Substitutions in a minibinder against kinesin light chain

The target, kinesin light chain from Rotaria (possibly a single domain): MGEYSKALEYYEKSLKIREISLPPTHPDLATSYNNIGLVYKNKGEYSKALEYYEKDLKITKKALPSNDPDLAVSYNNIGGVYYNMGEYSKALDY

The starting binder: SSSSEEEEEDEIEEKFYILRALMINILPEFQEVSKGDGDDAKKEAKKLAKILKKALRKLQRLAKNNKERQKLAKKLRAEIMAAIAKHRSQ

Structure prediction before any mutation:
């Protein structure tokens, strides 16, 4: 638990710098969102994980063709969170 | 007009691929639970089969008017229905 909080502190600090420095569609921002989403998923904080993975998807959808492996990863991350939540009704209503 | 329709299609595409990703995670769980012989395993397998069937109906609706999504949905449907048929034969 403390290990994840320190990782988040690092990633969120890095994200804040990147948000100031980079265009909002920059792939390094997508990487930051993906990293933060993964940490929240590993903590079991699935609502927060989804929030950050959706920010990742928003960038990757605009930047990448529909068959790109990185876009597939973005979709799989979100689907995996819904699966881990065990409340499939929310995903089915999504 | 086209901006609003593009946003709706973007949402449909997102929902399709996210739902498909969820179903791909559920299917192996169904197959593993289906190997169980107890009443609890049979009850859980039935629950998962119902979820997969409901998800298939939604996935097919989200594939409407898009040939690539229709192809992917047809493939996943075949895999799911084969797994369900195998379970019922046990």
């Amino acid at each position: 638990m403390g290990e994840y909080s320190k990782a988040l502190e690092y990633y969120e600090k890095s994200l804040k710098i990147r948000e100031i420095s980079l265009p909002p569609t920059h792939p390094d921002l997508a990487t930051s969102y993906n990293n933060i989403g993964l940490v929240y998923k590993n903590k079991g904080e699935y609502s927060k994980a989804l929030e950050y993975y959706e920010k990742d998807l928003k960038i990757t959808k605009k930047a990448l063709p529909s068959n790109d492996p990185d876009l597939a990863v973005s979709y799989n991350n979100i689907g995996g969170v819904y699966y881990n939540m065990g409340e499939y009704s929310k995903a089915l209503d999504y | 007009s086209s901006s609003s329709e593009e946003e709706e299609e973007d949402e449909i595409e997102e929902k399709f691929y996210i739902l498909r990703a969820l179903m791909i995670n559920i299917l192996p769980e169904f197959q593993e639970v289906s190997k169980g012989d107890g009443d609890d395993a049979k009850k859980e397998a039935k629950k998962l089969a119902k979820i997969l069937k409901k998800a298939l109906r939604k996935l097919q609706r989200l594939a409407k008017n898009n040939k690539e999504r229709q192809k992917l949905a047809k493939k996943l449907r075949a895999e799911i229905m084969a797994a369900i048929a195998k379970h019922r034969s046990q």

Every structure and binding effect here is a computed prediction, and none has been measured.

True or false: E29->F + I51->F weakens binding relative to the template, the best design so far, which for now is the starting binder.

Prediction: True, it becomes far weaker. In the template, E29 on the binder's first helix hydrogen-bonds to target Y83 and Y88, while I51 on its second helix rests against Y88. The mutant cannot be placed reliably on the target. Phenylalanine cannot replace those hydrogen bonds, and the added rings may crowd Y88.

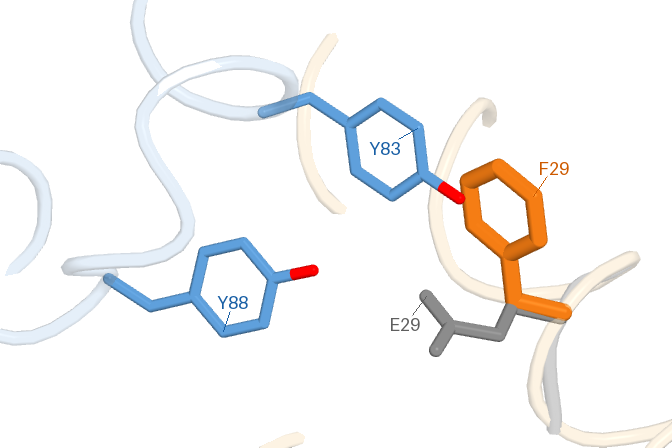
E29->F near target Y83 and Y88, overlaid on the template's pose, with the old side chain gray, the new one orange and target residues blue. These views use one predicted model apiece and draw its polar contacts as dashes; only those that persist from model to model count as bonds in the text.

Does E14->D + K46->R favour binding or disfavour it?

Prediction: Favours it. On the first helix, E14 lay against target L57 and formed a salt bridge with K61. The shorter aspartate keeps that bridge, leaves L57, and meets target Y75 with a hydrogen bond, although binder D10 loses a backbone hydrogen bond to K61. Position 46 has no lasting target contact either way, so D14 is the likelier contributor, though it is not tested alone. This mutant becomes the template.

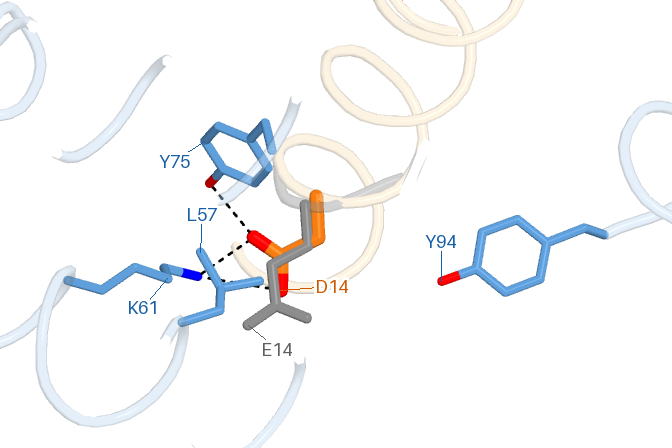
E14->D with target L57, K61, Y75 and Y94.

Is A21->I + L22->R a neutral change as far as binding goes?

Prediction: No, it is highly detrimental, and no dependable complex emerges. Both positions are on the first helix, where A21 just grazes target Y75, N76 and G79, and L22 nestles among target Y82, Y83 and Y88. A branched isoleucine may not fit so near the target helix, and arginine would bring a charge into a cluster suited to a nonpolar partner. Either could be responsible.

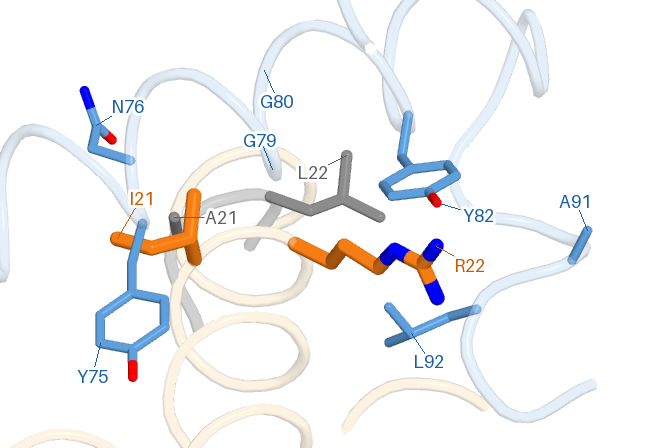
A21->I + L22->R with target residues including N76, G79 and Y82.

Can L22->H + I51->V be regarded as beneficial for engagement of the target?

Prediction: No, it is detrimental. H22 keeps the leucine's contacts with target Y82, Y83 and Y88 and adds A91, while V51 still meets Y88. Binder L48 also reaches Y88, so lost contacts do not explain the decline. Histidine's polarity or valine's smaller surface may suit this aromatic patch less well.

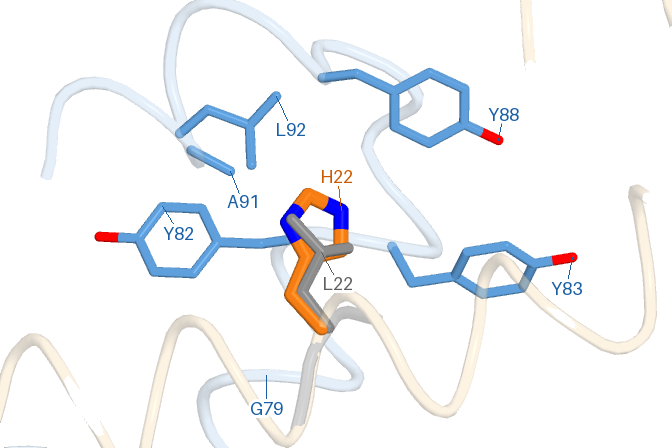
L22->H with target Y82, Y83, Y88 and A91.

Would you be able to tell me whether I18->Y + A21->I damages the interface between this binder and the target?

Prediction: Yes, binding likely suffers badly. The template's I18 fits against target I78 and Y82, one helical turn from the small A21. With both enlarged, the binder finds no convincing position. The extra bulk plausibly holds the helices apart, although A21->I also appeared in an earlier poor mutant, so the tyrosine need not be the cause.

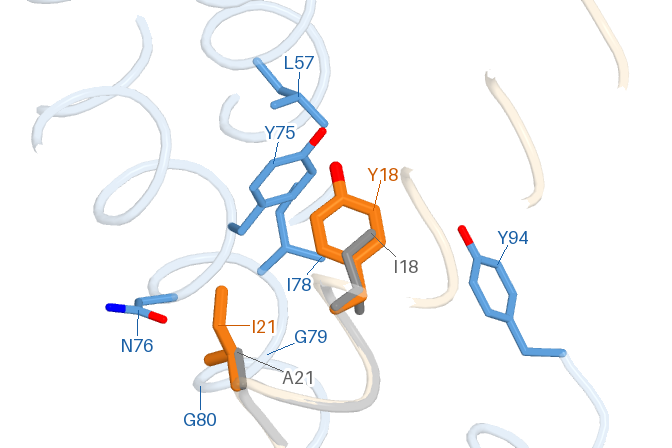
I18->Y + A21->I overlaid on the template's pose, near target Y75, N76, I78 and G79.

Indicate whether D14->T + A21->P raises, lowers, or preserves binding to the target.

Prediction: Lowers it sharply. Neutral threonine gives up the aspartate's salt bridge to target K61 and hydrogen bond to Y75, and only skims those residues. P21 sits against target N76 more closely than the alanine did, but proline lacks the backbone NH that a helix needs and may distort it.

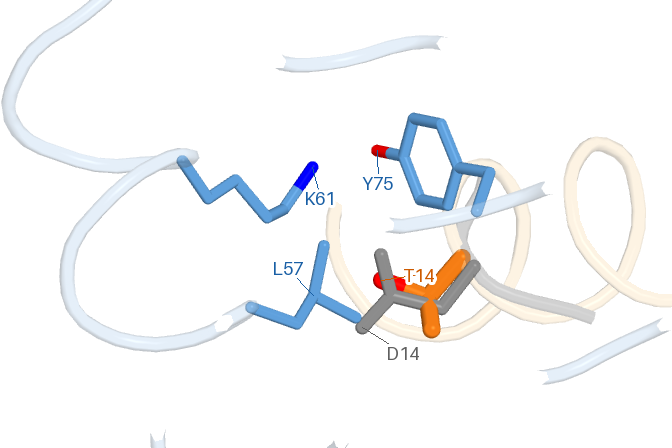
D14->T with target L57, K61 and Y75.

True or false: D14->Y + A55->P makes the binder a weaker binder of the target.

Prediction: True, much weaker. Y14 lies against target L57 and hydrogen-bonds to E54, abandoning the aspartate's bonds to K61 and Y75, though binder E13 now pairs with K61. P55 presses on target L92, which A55 only brushed. Nearby, binder K54 loses its contact with L92 and K58 its hydrogen bond to that residue's backbone, as might follow if proline bends the second helix. Binder K15 also leaves target Y94.

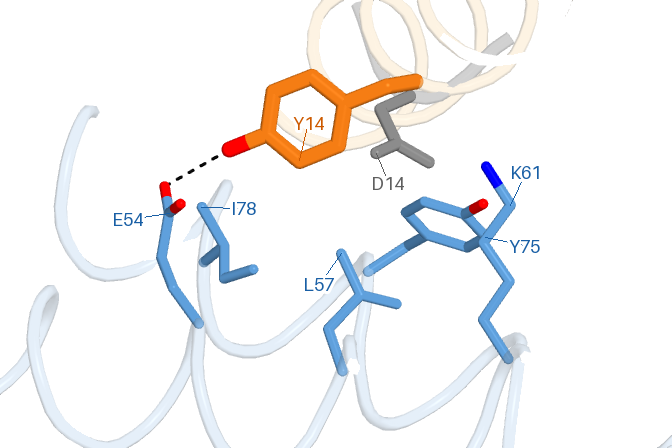
D14->Y with target E54, L57, K61 and Y75.

Does I26->L + I51->Y favour binding or disfavour it?

Prediction: Disfavours it. L26, on the first helix, touches target Y83 and Y88 as the isoleucine did. Y51 keeps the contact with Y88, hydrogen-bonds to its backbone and extends to target L92. These additions leave the decline unexplained, though the original isoleucines may simply fit around Y88 with less strain.

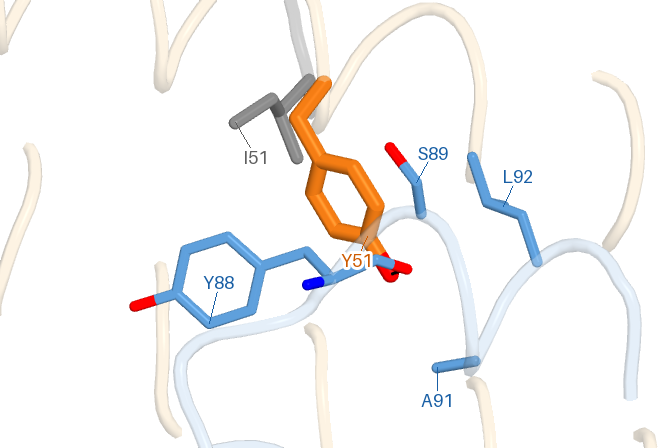
I51->Y with target Y88, S89, A91 and L92.

Is E29->F + A55->V neutral for binding?

Prediction: No, it is strongly detrimental. F29 leans on target Y83 but cannot make the glutamate's hydrogen bonds to Y83 and Y88. V55 makes fuller contact with target L92 than alanine did, and binder L19 reaches target A91, without rescuing the design. Both mutants containing F29 fare very poorly, which suggests that this position needs a hydrogen-bond acceptor, although neither isolates it.

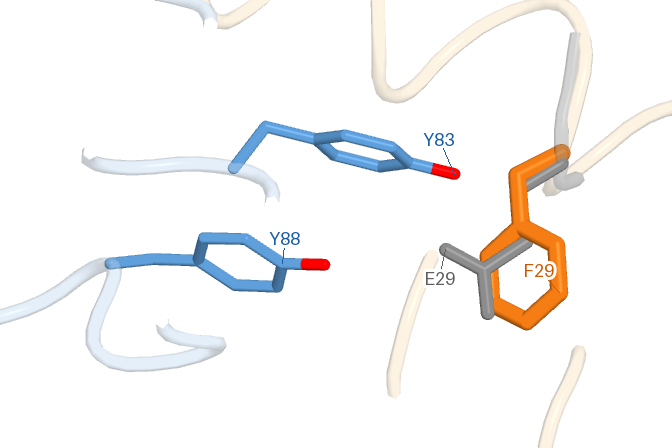
E29->F with target Y83 and Y88.

Can N25->Y + E44->R be regarded as beneficial for engaging the target?

Prediction: Yes, it is beneficial. On the first helix, N25 touched only target Y83, whereas Y25 also covers G79 and G80. Glycines have no side chain, so they leave an open patch on a helix where a flat ring can lie. On the second helix, E44 had no lasting contact and R44 merely grazes target Y88. The tyrosine is the more plausible source of the gain, but both substitutions pass into the new template.

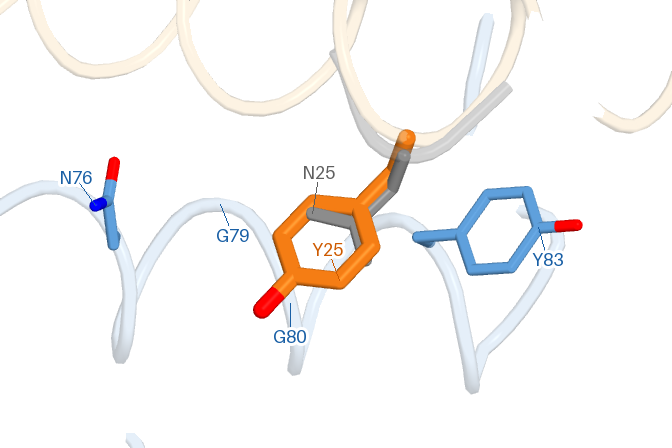
N25->Y with target N76, G79, G80 and Y83.

Would you be able to tell me whether L19->R + I26->A damages the interface?

Prediction: Yes, binding likely suffers severely, and the complex cannot be modelled with confidence. Alanine removes most of the nonpolar surface that I26 offered target Y83 and Y88. L19 only brushed target L92, but an arginine there could put charge beside that greasy residue or disturb the binder's own fold.

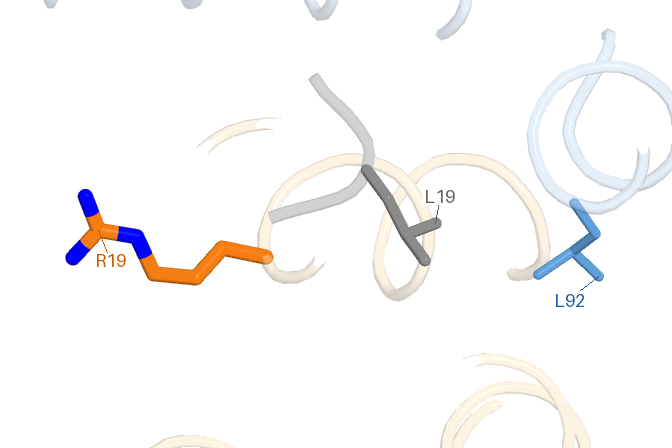
L19->R overlaid on the template's pose, near target L92.

Indicate whether D14->L + L22->M raises, lowers, or preserves binding.

Prediction: Lowers it greatly. L14 touches target L57 and Y94 but forfeits the polar bonds to K61 and Y75, and a new salt bridge from binder E13 to K61 appears not to compensate. M22 keeps the leucine's tyrosine contacts and adds target G79 and A91. Every mutant that removes the acid at 14 does very poorly, so that loss is the leading suspect, though methionine may contribute.

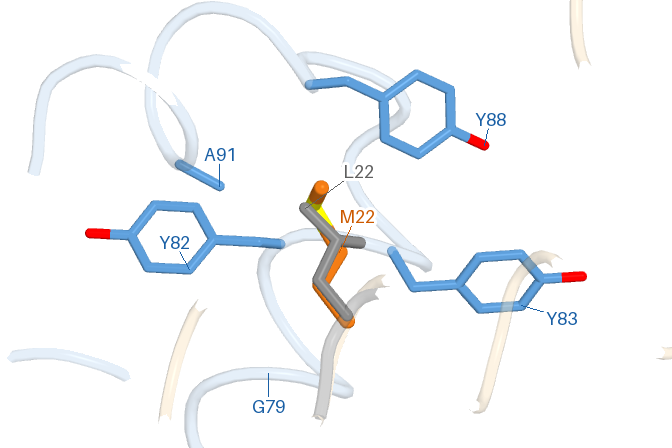
L22->M with target G79, Y82, Y83, Y88 and A91.

True or false: D10->S + E68->R weakens the binder's hold on the target.

Prediction: False; binding barely shifts. Early in the first helix, serine trades the D10 salt bridge with target K61 for a hydrogen bond, perhaps tolerably because D14 still supplies an acid nearby. On the third helix, E68 skims target loop residue S66, and R68 skims S66 and N67, so charge seems unimportant there. The template is retained.

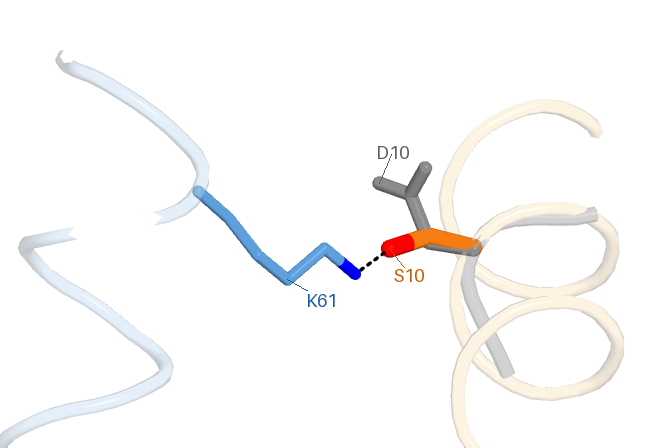
D10->S with target K61.

Does Q31->M + H87->F favour binding or disfavour it?

Prediction: Neither, it seems. Position 31 on the first helix and position 87 on the third make no persistent contact with the target before or after. The added nonpolar surface presumably has nothing on the target to meet, and the template stands.

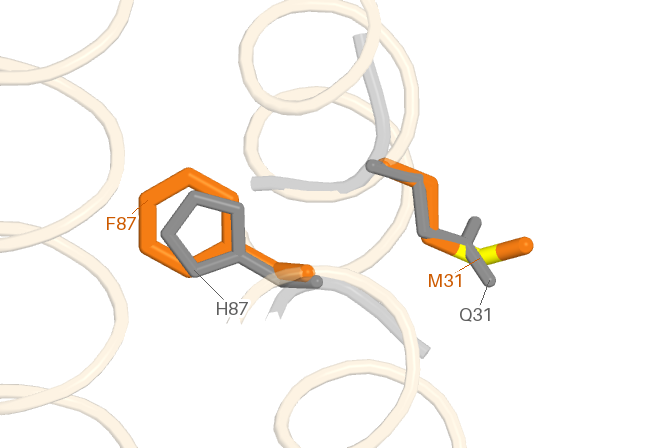
Q31->M + H87->F, with no target residue near enough to be drawn.

Is K15->A + I26->E a neutral change for binding?

Prediction: No, it is very detrimental, leaving no trustworthy bound arrangement. Alanine removes the long chain with which K15, on the first helix, rested against target Y94. Glutamate puts a charge where I26 met the rings of target Y83 and Y88. Together with the alanine and leucine mutants at 26, this suggests that both nonpolar character and shape matter there, although each had a second substitution.

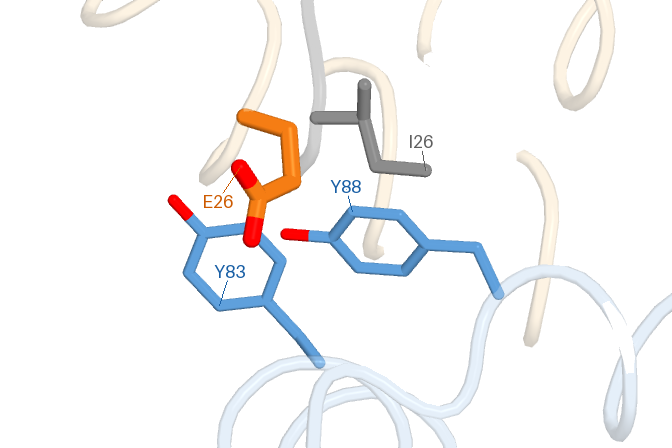
I26->E overlaid on the template's pose, near target Y83 and Y88.

Can Y17->F + A21->Q be regarded as beneficial for engagement of the target?

Prediction: No, it is detrimental. On the first helix, F17 keeps the tyrosine's contact with target Y75. Q21 retains the alanine's contact with target N76, hydrogen-bonds to it and reaches Y75, while binder Y25 also bonds to N76. The contacts do not account for the decline, but it fits the poor showing of every replacement for A21, a position that may have little room.

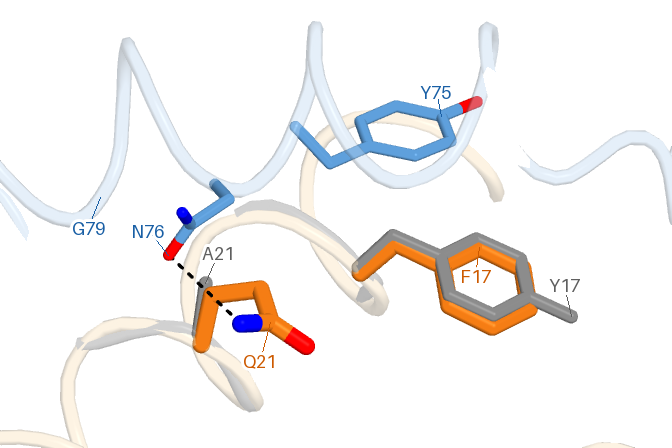
Y17->F + A21->Q with target Y75, N76 and G79.

Would you be able to tell me whether E13->N + I18->A harms the interface?

Prediction: Yes, binding likely suffers. I18 filled the space against target I78 and Y82, whereas alanine only just reaches Y75, I78 and G79, probably leaving a gap. Position 13, on the same helix, is marginal either way: E13 grazes target S66 and Y75, and N13 grazes Y75. Given the earlier tyrosine mutant, a medium-sized nonpolar residue seems to suit position 18.

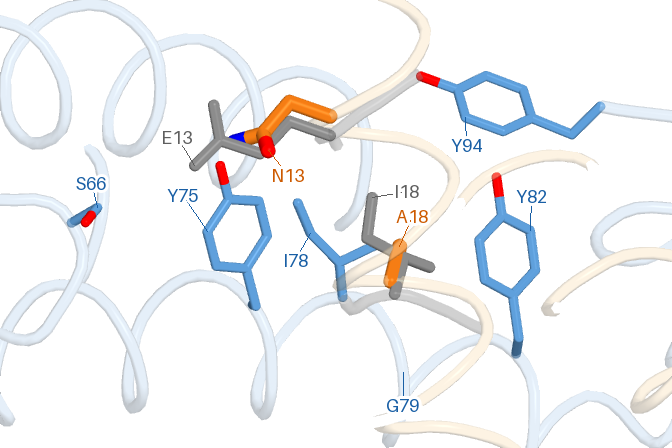
E13->N + I18->A with target residues including Y75, I78 and Y82.

Indicate whether E13->Q + E68->L raises, lowers, or preserves binding to the target.

Prediction: Preserves it. Q13 turns a glancing contact with target Y75 into a hydrogen bond, while L68 loses the glutamate's faint touch on target S66. An exposed hydrogen bond competes with water, which may be why it adds so little. Neither substitution is carried forward.

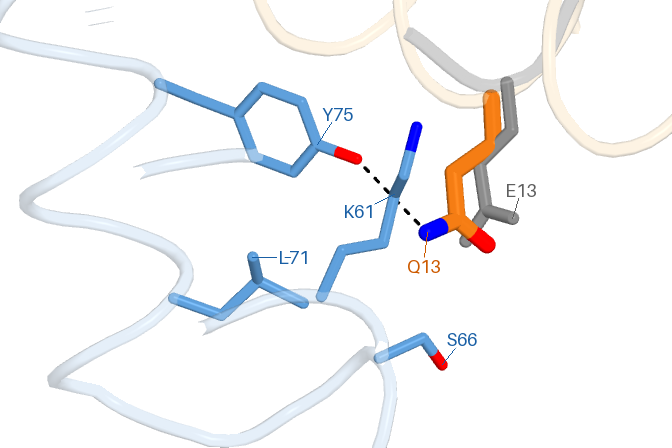
E13->Q with target K61, S66, L71 and Y75.

The best design overall is the starting binder with E14->D + N25->Y + E44->R + K46->R. It is predicted to bind better than the start, through a confidently modelled interface.

Its sequence: SSSSEEEEEDEIEDKFYILRALMIYILPEFQEVSKGDGDDAKKRARKLAKILKKALRKLQRLAKNNKERQKLAKKLRAEIMAAIAKHRSQ

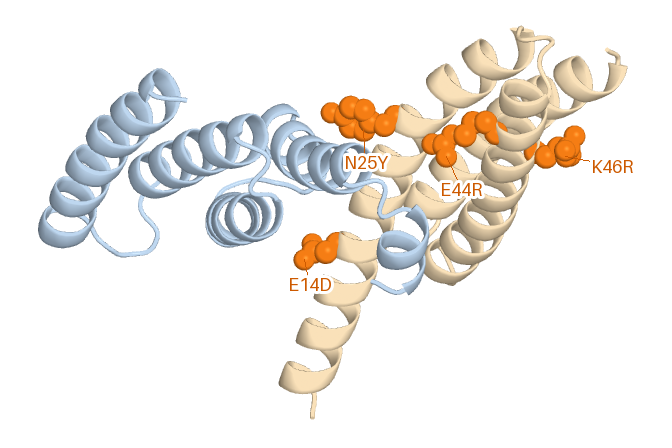
The final complex, with the target pale blue, the binder pale orange and the side chains that differ from the start as orange spheres.

The predictions favour a binder whose first helix carries most of the interface, although paired substitutions make each individual preference an inference. Position 14 calls for a short acid that can reach both target K61 and Y75, and position 29 for a hydrogen-bond acceptor facing target Y83. Between them, the favoured residues are a small alanine at 21 against target N76, an aromatic ring at 25 over G79 and G80, and medium-sized aliphatic side chains at 18, 22 and 26 against I78, Y82, Y83 and Y88. Binder K15 and Y17 rest on target Y94 and Y75, respectively. From the second helix, I51 meets target Y88, while K54 and K58 engage L92.

The predictions argue against removing the acid at 14 or 29, shrinking 18 or 26, enlarging 18 or 21, putting charge at 22 or 26, and placing proline within the binding helices. Positions 10, 13, 31, 68 and 87 appear more tolerant. Extra contacts alone are a poor guide, since several mutants gain them and are still predicted to bind less well.